# Minibinder design review: a VbhA domain protein

The target was an antitoxin VbhA domain-containing protein from Hymenobacter, and the site was a largely helical surface with both nonpolar and charged side chains.

Target sequence: MNTSHFNHMPQSLNDNQRQDWLRRQRTAENTLAIQAMGGTEANEETLHHFQRYVTGEITLAQAIAQVREQMAQEHAAFRQYLNRSSLT

Starting minibinder, 67 residues: SEEDFKNTGLSEKKLEKIIKFIKEDDDLKNAFTGVFVKKESDGKKKFAQFYALENGEVSAKIFEEDN

Backbone model:
Amino acid sequence: MNTSHFNHMPQSLNDNQRQDWLRRQRTAENTLAIQAMGGTEANEETLHHFQRYVTGEITLAQAIAQVREQMAQEHAAFRQYLNRSSLT
Amino acid sequence: SEEDFKNTGLSEKKLEKIIKFIKEDDDLKNAFTGVFVKKESDGKKKFAQFYALENGEVSAKIFEEDN
């Protein structure tokens, strides 16, 4: 389901690659939906990083880091939390 | 904990959906960063981090930003 935010899956993928791509796309969509429930909207740069996760270029943790940094810039308590907890 | 889940201020329906997403998704379950939900209350902002424990249960950690 790539209805609005992600490039469609390449036709050249084998069955395993296709299943992995679709799994990552579902995960990215679910992650964005969870964060939107709290009022955190993804900007274009964040969506770009989730697209890279869907293609397998970066990890989910790396894609989420964009949203986390935006929250830390907007909320000092969240930055202090990140610094103490050593989250990446 | 159950108390942390209630303190998120999210409806049971939303909490159930978040827990389901995390439990059913190996990549999200194993993500070190967790998932963040922001909620404002009484001029304060609450943030909830949801994450999976080793036993497969989902937990939440809450923190607040003062004005």
């Amino acid at each position: 389901m790539n209805t609005s935010h992600f490039n469609h899956m390449p036709q050249s993928l084998n069955d395993n690659q296709r299943q992995d791509w679709l799994r990552r796309q579902r995960t990215a969509e679910n992650t964005l939906a969870i964060q939107a429930m709290g009022g955190t909207e993804a900007n274009e740069e964040t969506l770009h990083h989730f697209q890279r996760y869907v293609t397998g270029e970066i990890t989910l943790a790396q894609a989420i880091a964009q949203v986390r940094e935006q929250m830390a810039q907007e909320h000092a308590a969240f930055r202090q939390y990140l610094n103490r907890s050593s989250l990446t | 904990s159950e108390e942390d889940f209630k303190n998120t201020g999210l409806s049971e329906k939303k909490l159930e959906k978040i827990i389901k997403f995390i439990k059913e998704d190996d990549d999200l379950k194993n993500a070190f960063t967790g998932v963040f939900v922001k909620k404002e209350s009484d001029g304060k902002k609450k943030f909830a981090q949801f994450y999976a424990l080793e036993n497969g249960e989902v937990s939440a950690k809450i923190f607040e930003e003062d004005n």

All structures and binding effects described here were predicted by computation, and none was measured. Mutations were made only in the binder, and each variant was compared with the parent sequence, meaning the best design up to that point.

## The polar rim

Binder E65, on strand 3, hydrogen-bonded to target H75 and lay against target A77. The E65R variant ranked about the same and was not kept. The binder shifted, and the arginine only grazed target A77; contacts gained elsewhere may have offset those lost.

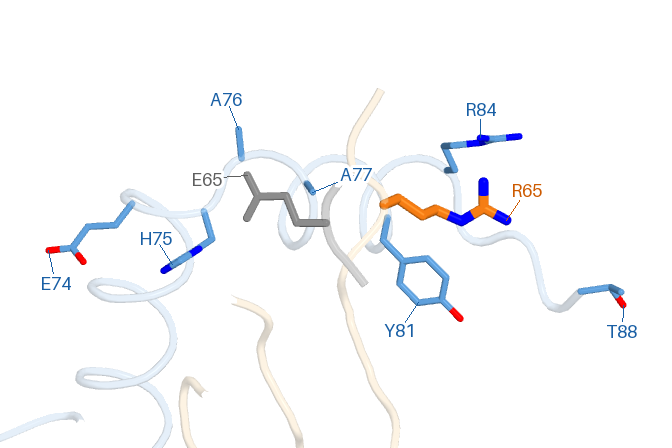
E65R near target H75 and A77, with the old side chain gray, the new one orange and target residues blue. The close-ups each come from a single predicted structure, whose polar contacts are dashed; the description keeps to bonds found in a majority of the models.

D27K reversed a helix 3 charge that paired with target R23, at a residue also hydrogen-bonded to target Y53, while K61W replaced a lysine resting on target Y81. The pair was predicted to bind worse. No reliable pose emerged, though repulsion between the new lysine and target R23 was a plausible cause.

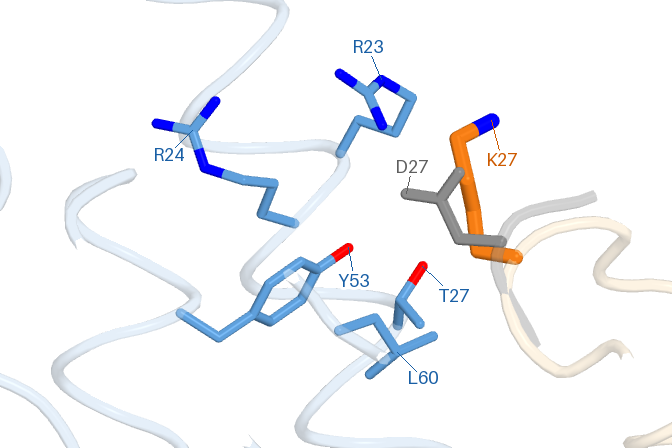
D27K with target R23, T27 and Y53.

T33S altered a loop residue hydrogen-bonded to target R68, and Q49V a strand 2 residue hydrogen-bonded to target Y81. This variant ranked worse, and its placement was uncertain. Valine's side chain could not make glutamine's bond, but either mutation might have been responsible.

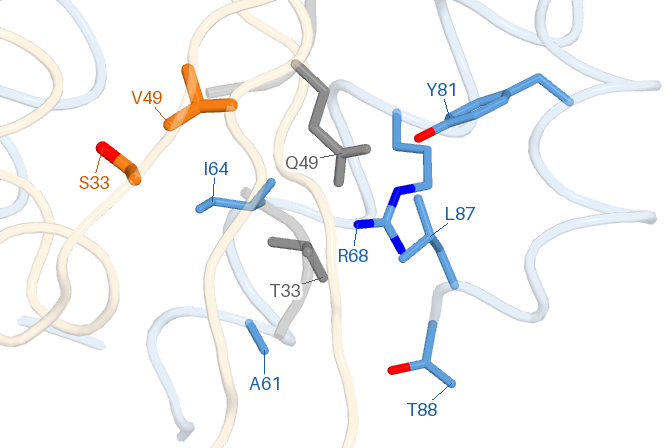
T33S and Q49V laid onto the parent's pose, near target R68 and Y81.

D27A removed the partner of target R23, alongside V37P beside target G38 and K45R beside target H75. Predicted binding was worse, with no dependable pose. Losing the salt bridge could have mattered, as could placing proline, which lacks a backbone hydrogen-bond donor, in strand 1.

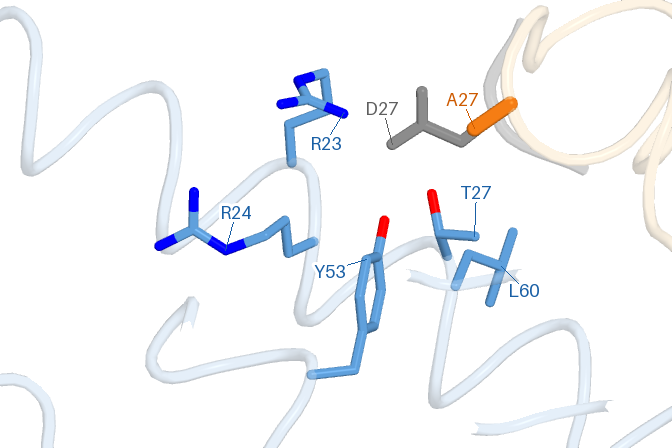
D27A with target R23 and Y53.

## The central loop and sheet

F32P changed a loop residue with no consistent target contact, and F36Y added a hydroxyl to the strand 1 ring lying against target R68, M71 and F78. Together they ranked better and became the parent sequence. Proline met target A61, while tyrosine kept the ring's contacts and added target I64. A stiffer loop, a longer aromatic side chain or both may have helped.

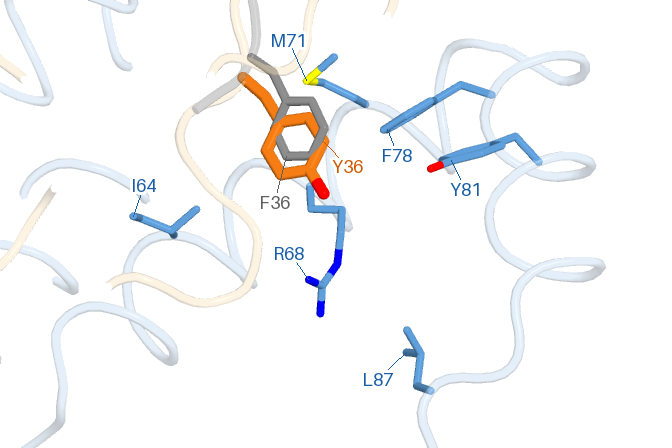
F36Y among target I64, R68, M71 and F78.

L10V shortened a loop residue skimming target M37 and G38, L28D charged a helix 3 position against target T27, and F47Y extended a ring touching target M71 and H75. The combination ranked far worse and could not be placed reliably. Burying aspartate where leucine had packed was one likely cost, although it was not tested alone.

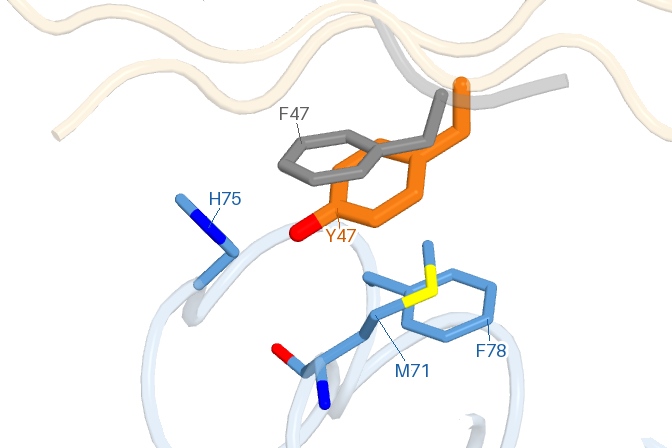
F47Y laid onto the parent's pose, with target M71, H75 and F78.

## Around target I34 and M37

On helix 2, binder F21 touched target N30, I34 and M37. F21L was predicted to bind better and was carried forward. Leucine retained target N30 and I34, and neighboring binder I22 now reached target I34 too. The smaller side chain probably let the helix settle more snugly.

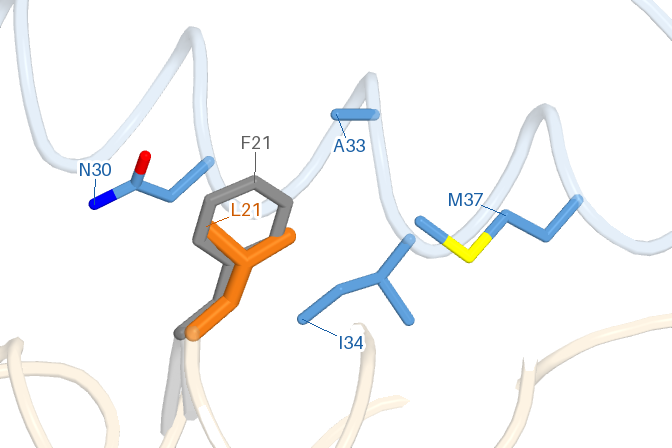
F21L facing target N30, I34 and M37.

K39V replaced a strand 1 lysine lying against target G38. The ranking was essentially unchanged, so lysine stayed. Valine hardly reached the glycine, suggesting that this contact contributed little.

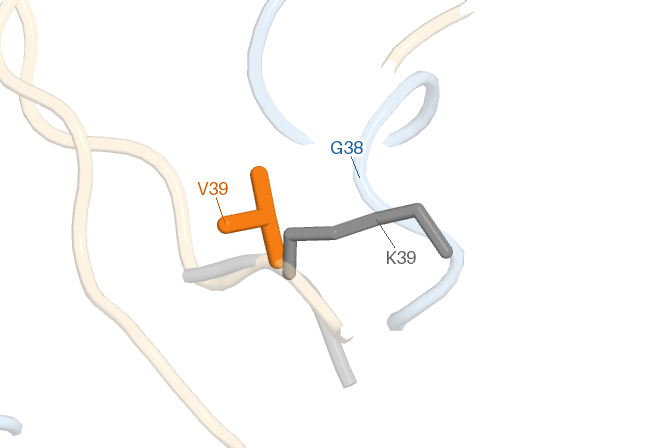
K39V beside target G38.

K17L and I18Y changed helix 2 residues that both touched target M37, the latter also touching target I34, while K39S shortened the lysine by target G38. Predicted binding was far worse. There was no trustworthy pose, but tyrosine may have been too bulky for the space isoleucine filled.

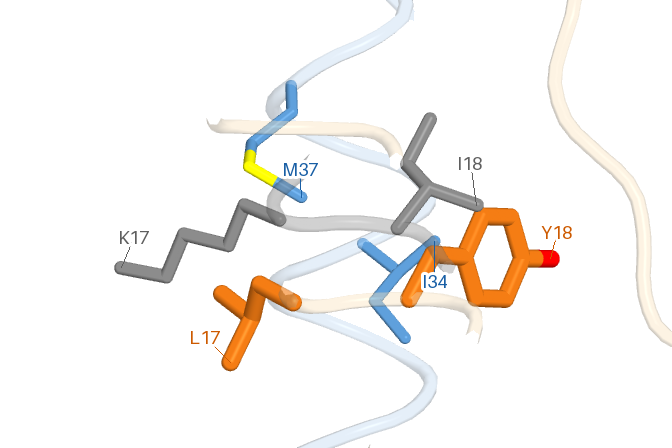
I18Y and K17L with target I34 and M37.

## The sheet face and flanking loops

T33G removed a side chain that by then only brushed target I64 and R68. It came with F47L, on strand 2 against target M71, H75 and F78, and A60V, on strand 3 without steady target contact. The variant ranked better, and all three mutations entered the parent sequence. Leucine kept the ring's partners, while binder A31 reached target L60, binder K38 met target M71, and binder K45 hydrogen-bonded to the backbone of target E74. The gain may have come from a closer overall fit, with no single mutation identifiable as its source.

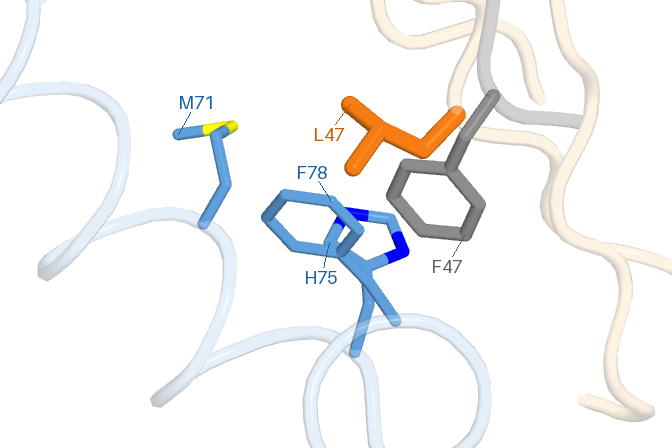
F47L against target M71, H75 and F78.

L10P put proline in the loop position that lightly touched target M37 and G38. It ranked far worse. The contacts were unchanged and did not explain this; proline may have strained the binder's own fold.

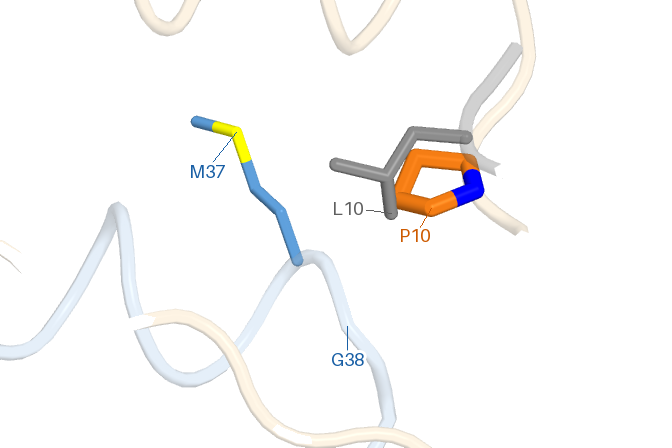
L10P near target M37 and G38.

Y36E and F63K exchanged two rings for charges, the first packed against target V67, R68, M71 and F78, the second against target A77, F78 and Y81. This pair was predicted to bind far worse. Glutamate formed a salt bridge with target R68, but lysine found no lasting partner. One new ion pair apparently could not replace so much nonpolar packing.

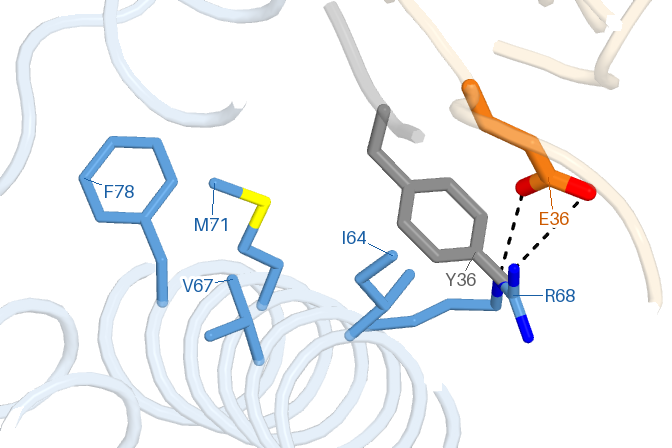
Y36E among target V67, R68, M71 and F78.

Y36V shrank the same central tyrosine, together with A52K, which had no regular target contact, and K61E, beside target Y81. The result ranked far worse. Valine touched target M71 and H75, glutamate scarcely reached target Y81, and binder P32 and V37 lost packing. Removing the ring may have unsettled the wider interface, though the charge changes could also have contributed.

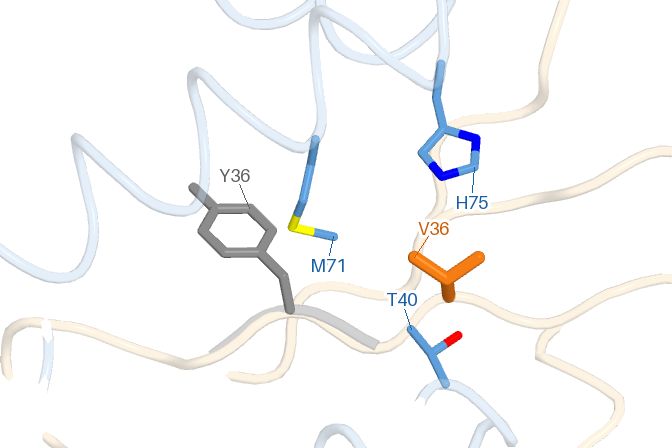
Y36V near target M71 and H75, with the parent laid onto the new pose.

Y36V was also paired with K39V, at the lysine grazing target G38. Predicted binding was worse. Binder V36 still touched target R68, M71 and F78 but lost target V67, and binder K45 let go of target E74 and H75. Since K39V had been neutral in an earlier parent, the missing ring was the likelier cause.

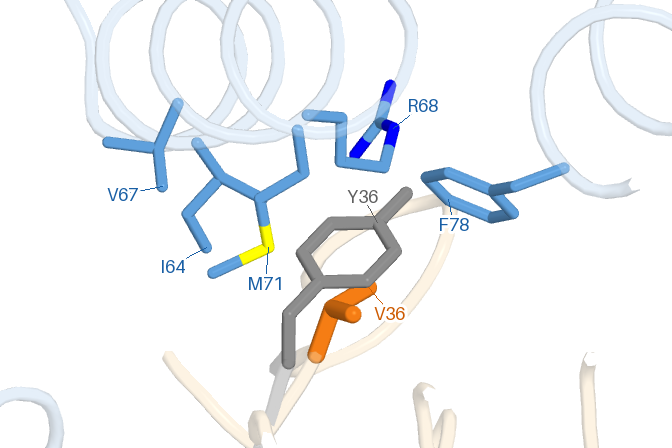
Y36V with target V67, R68, M71 and F78.

Another variant combined Y36V and K61E with K38E, reversing a strand 1 lysine that touched target M71 and formed a salt bridge with target E74. It ranked worse. Valine made only glancing contacts, and binder E38 gained a hydrogen bond to target H75 but sat near the like charge of target E74. Both loose packing and repulsion were plausible costs.

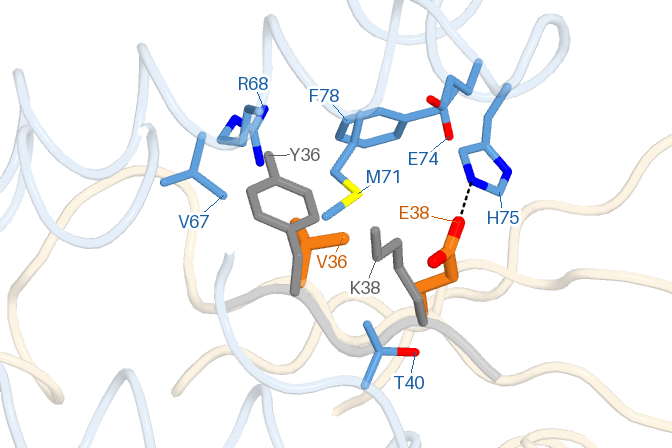
K38E and Y36V with target M71, E74, H75 and F78.

## Helix contacts and the outer strand

L21W introduced a large ring where binder leucine rested on target I34. The variant was predicted to bind worse. Tryptophan spread across target A33, I34 and M37, but binder I22 lost its hold on target I34. As with phenylalanine here, extra bulk seemed to keep the neighboring residue away.

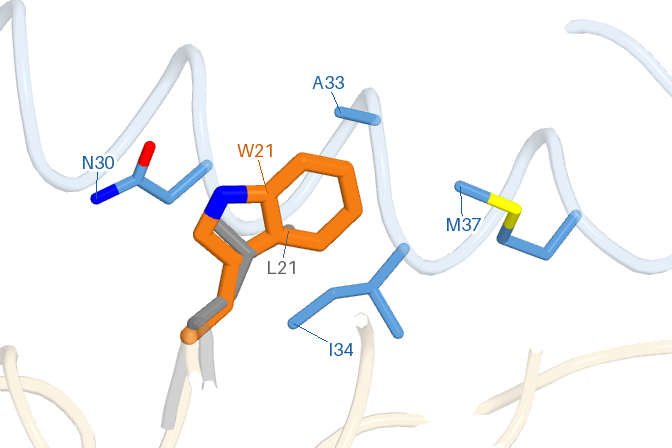
L21W facing target A33, I34 and M37.

D27L replaced the aspartate paired with target R23, while Y36Q and F63I replaced the rings flanking target F78. This variant ranked far worse. Leucine lay against target R23 and T27 without a salt bridge, glutamine made only faint contacts, and isoleucine made no stable ones. Nonpolar character alone seemed insufficient to maintain contact at binder position 63.

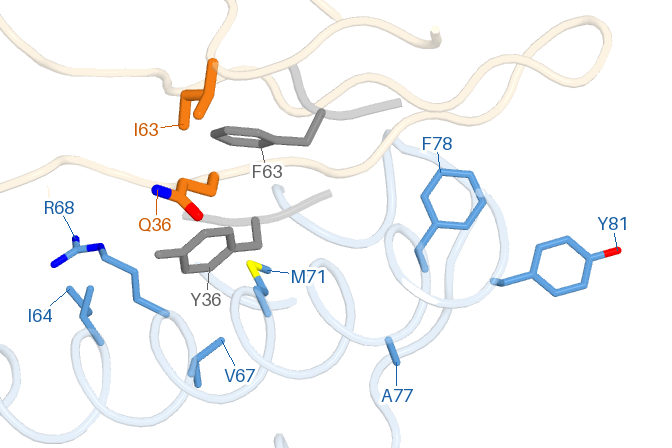
Y36Q and F63I with target R68, M71, F78 and Y81.

D25Y changed a loop residue hydrogen-bonded to target T27 and N30, Y36D replaced the central ring, and K45L removed the lysine bonded to the backbone of target E74. Predicted binding was worse. Binder Y25 kept the bond to target N30, binder D36 paired with target R68, and binder L45 retained only target H75. Again, a salt bridge apparently failed to offset the lost packing and hydrogen bonds.

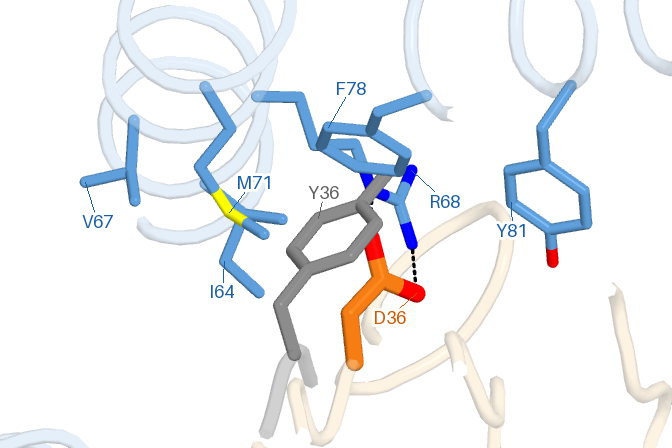
Y36D among target V67, R68, M71 and F78.

E64D shortened a strand 3 glutamate that only skimmed target A77. It ranked worse. Aspartate made the same slight contact, but binder K45 lost its bond to target E74 and binder E65 its packing against target A76, suggesting an indirect effect on how the sheet sat.

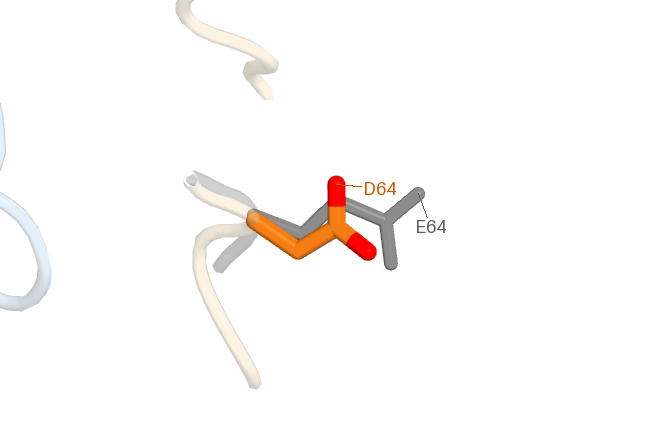
E64D, with no target residue close enough to be drawn.

## The whole interface

The best design carried F21L, F32P, T33G, F36Y, F47L and A60V. It ranked far better than the start, and its interface was predicted with confidence.

Final sequence: SEEDFKNTGLSEKKLEKIIKLIKEDDDLKNAPGGVYVKKESDGKKKLAQFYALENGEVSVKIFEEDN

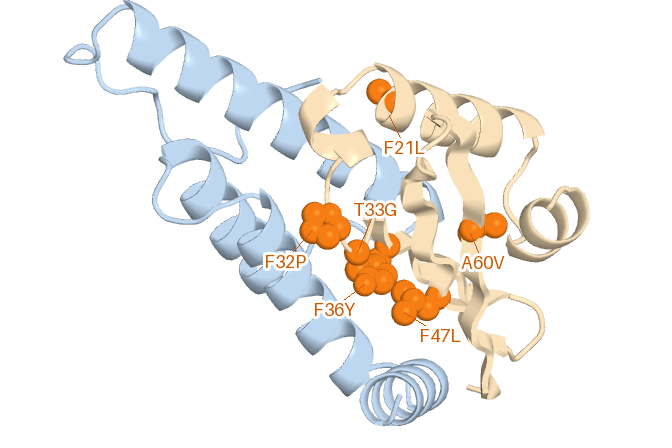
The final complex, with the target pale blue, the binder pale orange and side chains that differ from the start as orange spheres.

The predictions favored covering two nonpolar patches. Target I34 and M37 suited aliphatic side chains, supplied by binder I18, L21, I22, V35 and V37, with leucine preferred over either ring tried at position 21. The patch around target M71 and F78 suited binder Y36 and F63, with L47 alongside. Every variant that removed the ring at position 36 ranked worse or far worse, although each carried other mutations.

Around these patches, the favored design paired binder D27 with target R23 and binder K38 with target E74. Binder D25, K45 and E65 supplied hydrogen bonds, and binder A31 and P32 lay against target L60 and A61. The predictions argued directly against tryptophan at binder position 21, proline at 10 and aspartate at 64. Less directly, through combined mutations, they argued against losing the acid at 27, adding bulk at 18, charging 28, or trading the rings at 36 and 63 for smaller or charged side chains.